# Designing a minibinder for a UTRA domain

How can a small protein grip a surface made largely of β-strands? It must satisfy backbone hydrogen bonds while accommodating both oily and charged side chains. Here a 64-residue minibinder faces that problem on a UTRA domain-containing protein from *Nocardiopsis endophytica*. All structures and binding effects come from computation rather than experiment.

Target: MPHALTNWALGHPVNPLTARGVAVDKTVPPDDVRRVFGLACGVPMLQRSRRYTDAAGETVQLATSFLPLEAIGQWAWRTDTGPGGVYARLADMGLEPVRFREELRTRLPSEKEEAAFGSPGPVAAITRTAYSADEEPVEVARLVLAGHRHVLSYSFTV

Starting binder: MEINLDDSSLRFSDDPDIHFVLEFDKRTGRLTITIIRRDGDRERSITFVFRVEDGELTLIAKER

Each variant is made from and compared with the reference, the best design so far; only improvements carry forward. Edited residues belong to the binder, and the residues they touch belong to the target.

## Variant 1

What do tyrosine in place of Leu5, valine in place of Phe20 and lysine in place of Arg27 do to binding? The originals touch Phe156, Leu104 and Glu135, respectively.

They are predicted to weaken it. Tyr5 still touches Phe156, but Val20 loses the Leu104 packing and Lys27 the Glu135 salt bridge. Their shorter reach may be responsible.

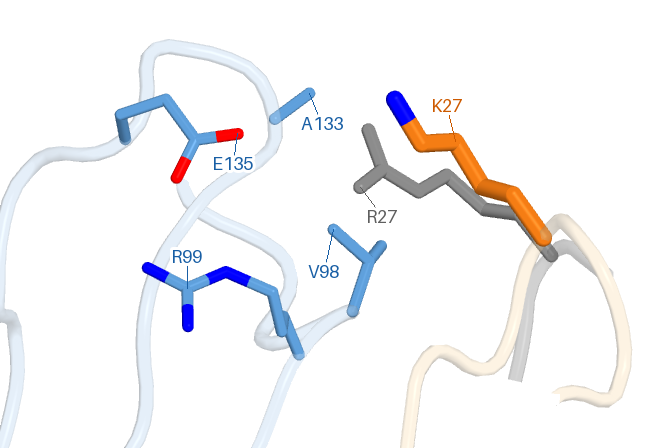
Lysine (orange) in place of Arg27 (gray), with target Val98, Arg99 and Glu135 (blue). These views use one predicted model apiece and draw its polar contacts as dashes; the discussion ignores those that don't recur across predictions.

## Variant 2

Are asparagine in place of Ser8, tyrosine in place of Phe24 and methionine in place of Lys26 expected to increase affinity? Ser8 has no lasting contact, Phe24 meets target Leu5, Trp8 and Ala9, and Lys26 pairs with Glu96.

Yes, an increase is expected, and this becomes the reference. Tyr24 keeps Leu5 and Trp8, while Met26 trades the salt bridge for nonpolar contact with Phe100. Binder residues 8, 10 and 12 gain backbone hydrogen bonds to Phe156, Tyr154 and Leu152, strand pairing that plausibly explains the gain.

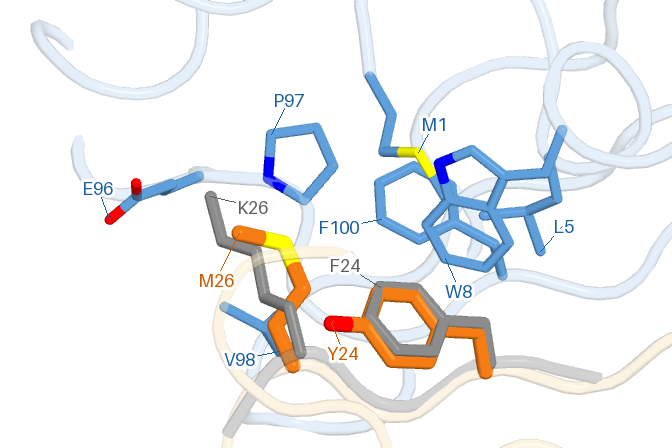
Tyrosine in place of Phe24 and methionine in place of Lys26, with target Trp8 and Phe100.

## Variant 3

Would glutamate in place of Leu5, phenylalanine in place of Met26 and glutamate in place of Arg27 strengthen, weaken or preserve binding? The originals touch Phe156, Phe100 and Glu135, respectively.

Weaken it, by this estimate. Phe26 keeps methionine's contacts, but Glu5 leaves Phe156, and Glu27 loses Ala133 and Glu135. A negative charge probably suits the acidic Glu135 poorly.

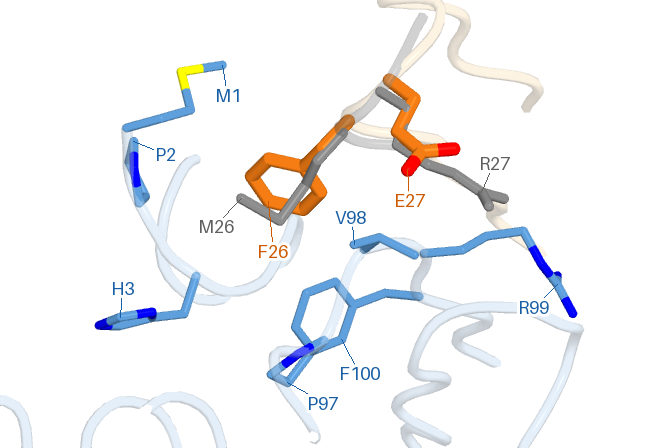
Phenylalanine in place of Met26 and glutamate in place of Arg27, with target Val98 and Phe100.

## Variant 4

What do valine in place of Leu10, methionine in place of Tyr24 and glycine in place of Asp25 do to binding? The originals touch Tyr154, Trp8 and Arg99, respectively.

Predicted binding weakens greatly. Val10 keeps its contacts, but Met24 loses Trp8, Gly25 only grazes Arg99, and binder Arg27 swaps Glu135 for Glu96. Flexible glycine may loosen the strand.

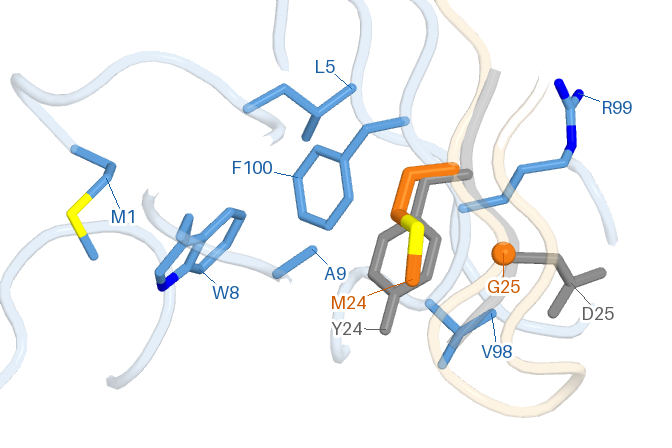
Methionine in place of Tyr24 and glycine in place of Asp25, with target Trp8 and Arg99.

## Variant 5

Should glutamine in place of Arg11, leucine in place of Phe12 and tryptophan in place of Tyr24 increase affinity? Arg11 grazes Leu152, Phe12 bonds to its backbone, and Tyr24 meets target Leu5 and Trp8.

No; a decrease is expected. Trp24 adds Ala9 and Phe100, but Leu12 lacks the backbone bond and binder Glu23 loses its Arg99 salt bridge. These polar losses may outweigh the extra packing.

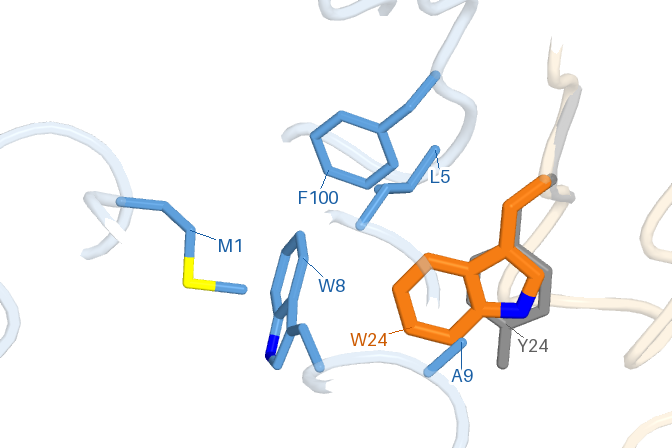
Tryptophan in place of Tyr24, with target Trp8, Ala9 and Phe100.

## Variant 6

Would phenylalanine in place of Ile33, leucine in place of Thr58 and histidine in place of Leu59 strengthen, weaken or preserve binding? Ile33 has no regular partner, Thr58 and Leu59 hydrogen-bond to Thr157, and Leu59 also touches Phe156.

Weaken it sharply, by this estimate. The binder shifts, and none of the new residues holds a contact. Polar histidine may be a poor neighbor for Phe156.

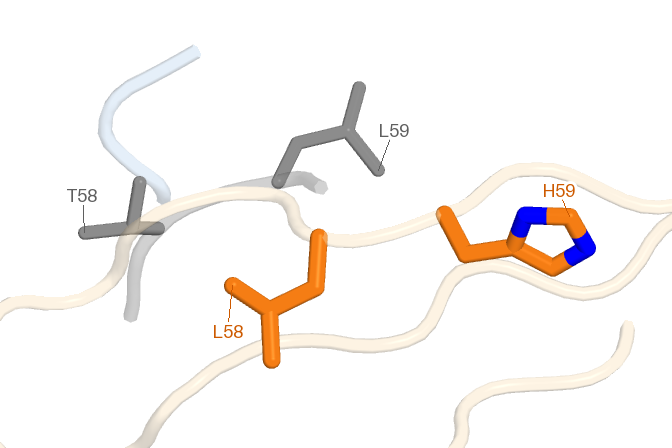
Histidine in place of Leu59 and leucine in place of Thr58, with the old binder overlaid on the new pose.

## Variant 7

What do leucine in place of Asp14, aspartate in place of His19 and tryptophan in place of Tyr24 do to binding? Asp14 grazes Thr106, His19 hydrogen-bonds to Arg105, and Tyr24 meets target Leu5 and Trp8.

Modelled binding weakens greatly. Leu14 reaches Ala124, Gly147 and Leu152, but Asp19 loses the hydrogen bond and Trp24 leaves Leu5. The binder shifts, perhaps to accommodate the larger ring, and loses some Phe156 packing.

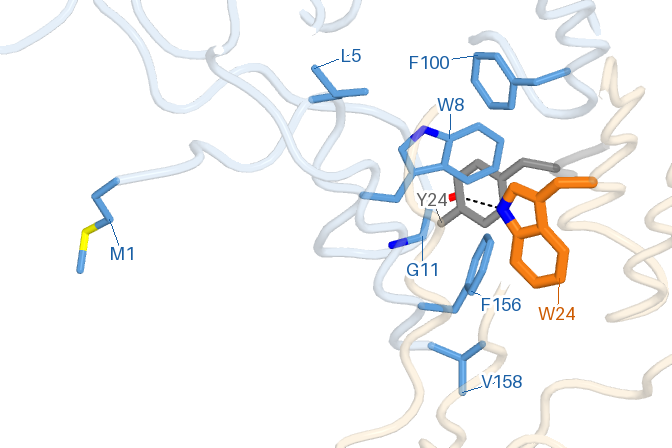
Tryptophan in place of Tyr24, with target Leu5, Trp8 and Gly11.

## Variant 8

Should glutamate in place of Asp25, tyrosine in place of Phe50 and histidine in place of Leu57 increase affinity? Asp25 touches Arg99; the others lie against Phe156.

No; a large decrease is expected. The binder moves, Glu25 nears the like-charged Glu135, and His57 abandons Phe156 and Thr157, although Tyr50 keeps its contact. Repulsion and lost packing could both contribute.

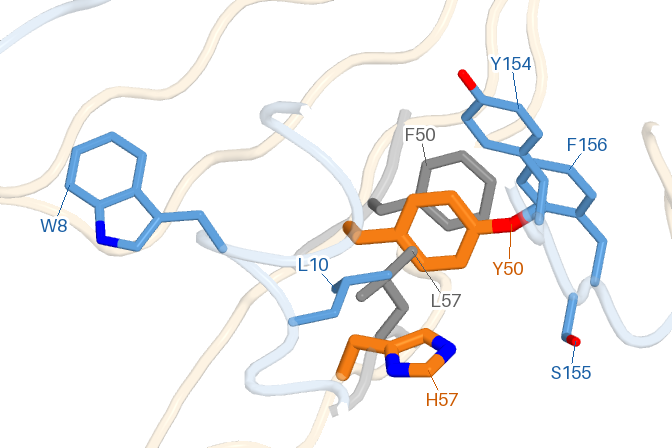
Histidine in place of Leu57 and tyrosine in place of Phe50, with target Leu10 and Phe156.

## Variant 9

Would glutamate in place of Leu10, asparagine in place of Asp14 and tyrosine in place of His19 strengthen, weaken or preserve binding? Leu10 pairs with Tyr154, Asp14 grazes Thr106, and His19 bonds to Arg105.

Preserve it, by this estimate, so the reference stays. Asn14 reaches Arg107 and Pro122, and Tyr19 meets Glu103 and Arg105. The strand carrying Glu10 loses its pairing, but binder Glu2 and Asn4 bond to Leu152 and Tyr154 instead, possibly compensating.

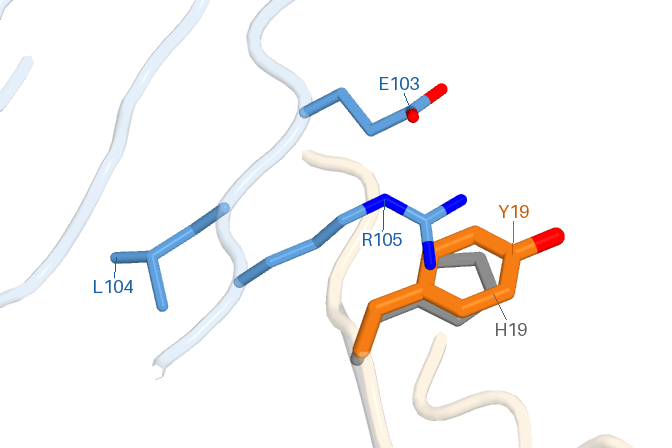
Tyrosine in place of His19, with target Glu103 and Arg105.

## Variant 10

What do leucine in place of Phe12, leucine in place of Asp14 and asparagine in place of Arg64 do to binding? Phe12 touches Leu104 and Leu152, Asp14 grazes Thr106, and Arg64 has no steady partner.

They strengthen predicted binding, making this the reference. Leu12 rests against Leu152 and Tyr154, Leu14 covers Ala124 and Gly147, and Asn64 stays free. Burying that nonpolar patch probably helps, though each leucine also appeared in a poorer variant, so context matters.

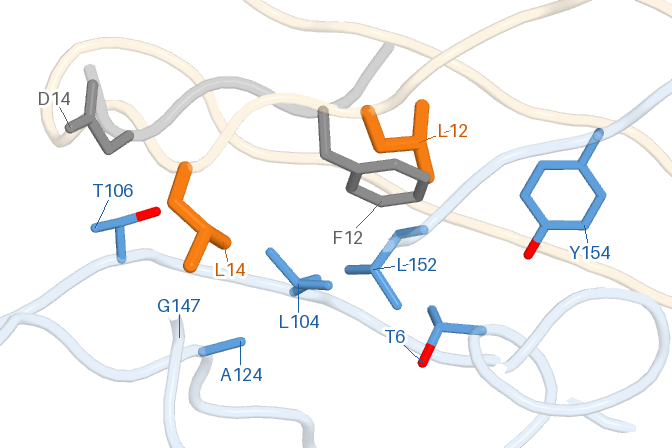
Leucines in place of Phe12 and Asp14, with target Ala124, Gly147, Leu152 and Tyr154.

## Variant 11

Should isoleucine in place of Ser9, histidine in place of Arg11 and leucine in place of Val52 increase affinity? Ser9 and Arg11 skim the strand around Ser153; Val52 makes no lasting contact.

No; a steep decrease is expected. Ile9 still skims the strand, His11 loses touch, and Leu52 brushes Trp8. These small changes do not explain the result.

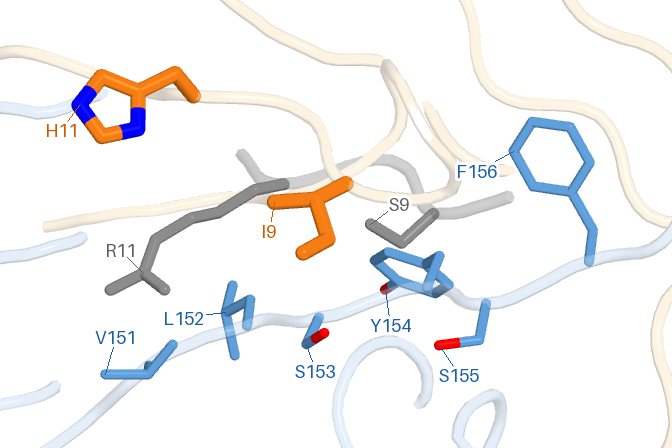
Isoleucine in place of Ser9 and histidine in place of Arg11, with target Val151 through Phe156.

## Variant 12

Would tyrosine in place of Asn8, alanine in place of Ser9 and leucine in place of Phe20 strengthen, weaken or preserve binding? Asn8 pairs with Phe156, Ser9 skims that strand, and Phe20 covers Leu104.

Weaken it greatly, by this estimate. The binder shifts, its residues 8, 10 and 12 lose their pairing, and Leu20 keeps only its backbone bond. The unpaired strand is a likely cause.

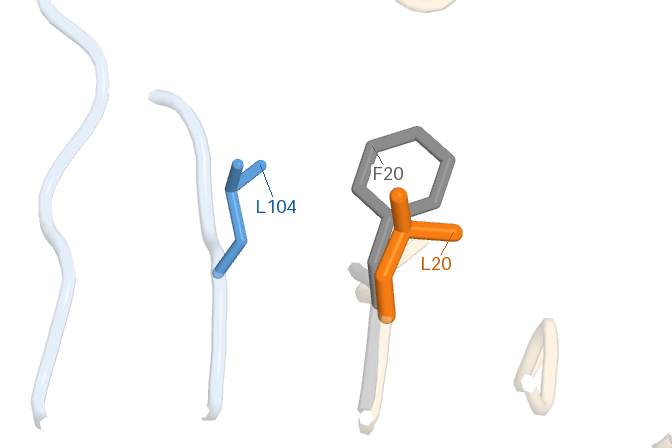
Leucine in place of Phe20, with target Leu104.

## Variant 13

What do methionine in place of Leu12, tyrosine in place of Leu14 and serine in place of Pro16 do to binding? Leu12 touches Leu152 and Tyr154, Leu14 covers Ala124 and Gly147, and Pro16 grazes Thr106.

Computed binding weakens. Met12 and Ser16 hold no contacts, while Tyr14 moves to Thr106, Arg107 and Pro122. Its ring may fit leucine's patch poorly.

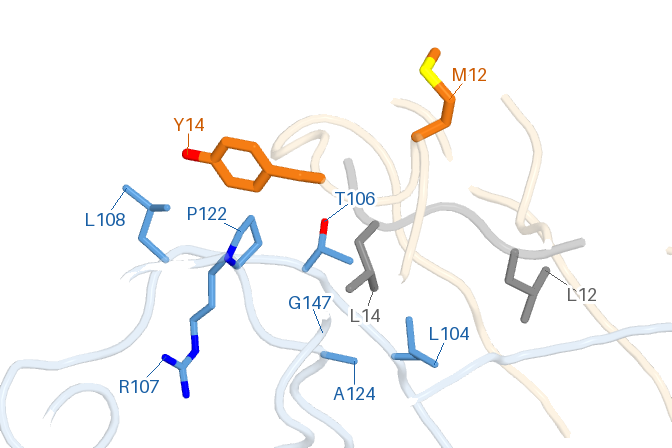
Tyrosine in place of Leu14 and methionine in place of Leu12, with target Thr106, Pro122 and Ala124.

## Variant 14

Should alanine in place of Leu14, isoleucine in place of Val21 and tryptophan in place of Val52 increase affinity? Leu14 covers Ala124 and Gly147, Val21 touches Arg101 and Glu103, and Val52 lacks a partner.

No; a large decrease is expected. Ala14 touches only Pro122, Ile21 loses Glu103, and Trp52 reaches Trp8. Alanine seems too short for the patch, though tryptophan's bulk may also matter.

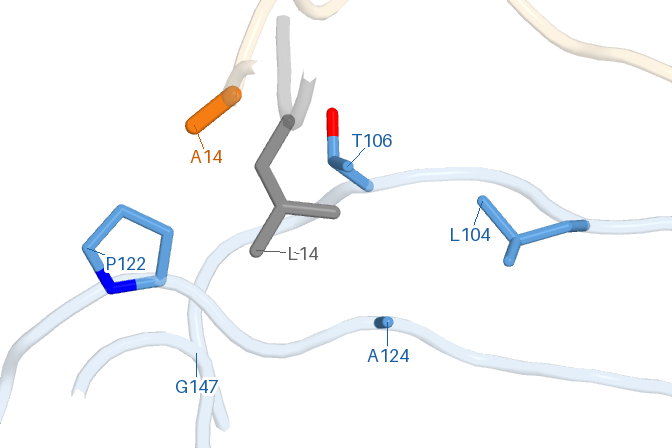
Alanine in place of Leu14, with target Pro122, Ala124 and Gly147.

## Variant 15

Would glutamate in place of Asp15, valine in place of Leu22 and isoleucine in place of Leu59 strengthen, weaken or preserve binding? Asp15 bonds to Thr106, Leu22 touches Thr6 and Tyr154, and Leu59 holds Phe156 and Thr157.

Weaken it sharply, by this estimate. Glu15 loses the bond, Val22 trades Thr6 for Leu104, and Ile59 disengages. Branching next to the backbone may disturb the fit.

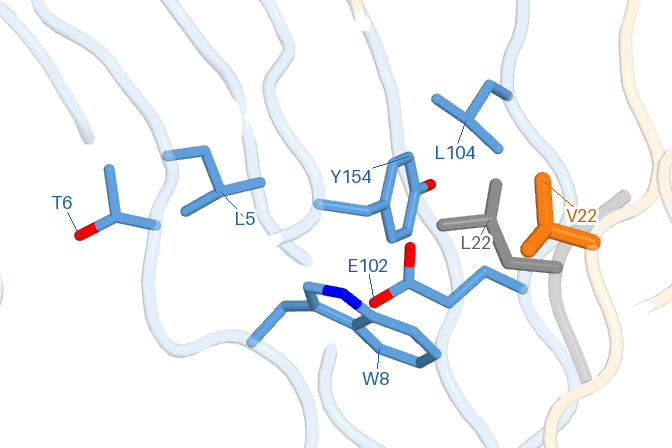
Valine in place of Leu22, with target Thr6, Leu104 and Tyr154.

## Variant 16

What do tyrosine in place of Leu12, lysine in place of His19 and tryptophan in place of Glu23 do to binding? The originals bond to Leu152, Arg105 and Arg101, respectively.

Nothing notable; predicted binding holds steady and the reference stays. Tyr12 adds hydrogen bonds to Thr106, Lys19 loses Arg105, and Trp23 trades a salt bridge for broader packing. Gains and losses may cancel.

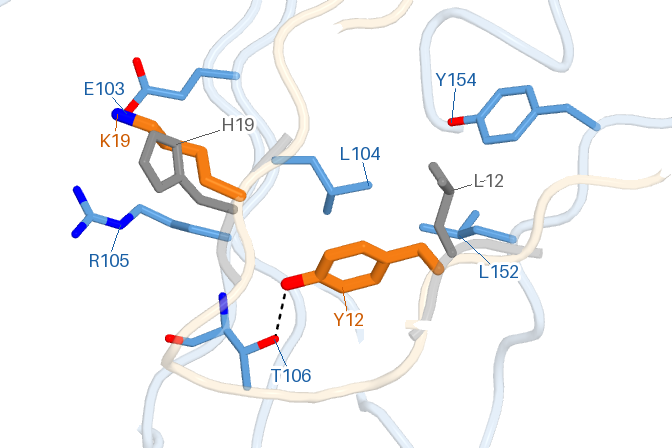
Tyrosine in place of Leu12 and lysine in place of His19, with target Arg105, Thr106 and Leu152.

## Variant 17

Should valine in place of Ile3, serine in place of Asn4 and glutamine in place of Met26 increase affinity? Only Met26 has lasting contacts, with Val98 and Phe100.

No; no change is expected, and the reference stays. Val3 and Ser4 remain free. Gln26 keeps Val98 but loses Phe100, suggesting that contact is dispensable.

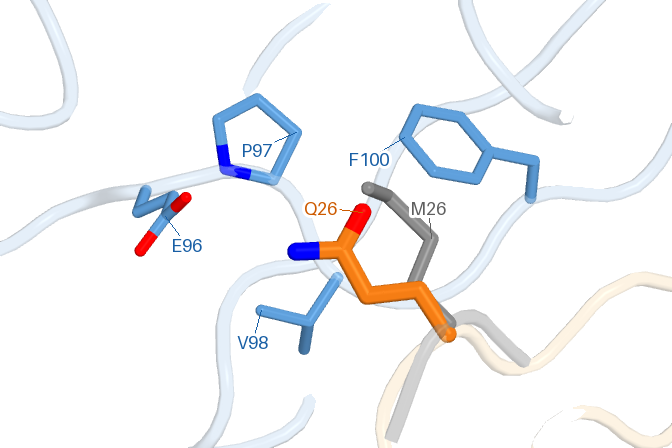
Glutamine in place of Met26, with target Val98 and Phe100.

## What this target wants

Variant 10, which carries the edits of variant 2, is best overall and is predicted to bind better than the start, with a confidently modelled interface.

Final binder: MEINLDDNSLRLSLDPDIHFVLEYDMRTGRLTITIIRRDGDRERSITFVFRVEDGELTLIAKEN

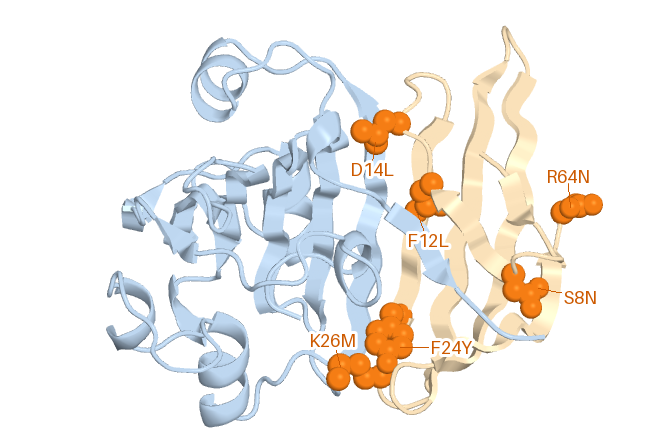
The final complex, with the target pale blue, the binder pale orange and side chains changed from the start as orange spheres.

The predictions favor backbone pairing along two target strands: binder residues 8, 10 and 12 with Phe156, Tyr154 and Leu152, and binder residues 20, 22, 24 and 26 with Leu104, Glu102, Phe100 and Val98.

Because edits came in groups, side-chain preferences are inferences. The favored binder places leucine at 14 over target Ala124 and Gly147, leucine at 22 against Tyr154, and leucines at 57 and 59 around Phe156. It sets phenylalanine at 20 on target Leu104, a single aromatic ring at 24 beside target Leu5, and arginine at 27 near Glu135. Binder positions 12, 19, 23 and 26 tolerate some variety.

The predictions disfavor combinations that shrink binder residues 14, 20 or 22, put histidine at 57 or 59, replace Arg27, or break strand pairing without compensation.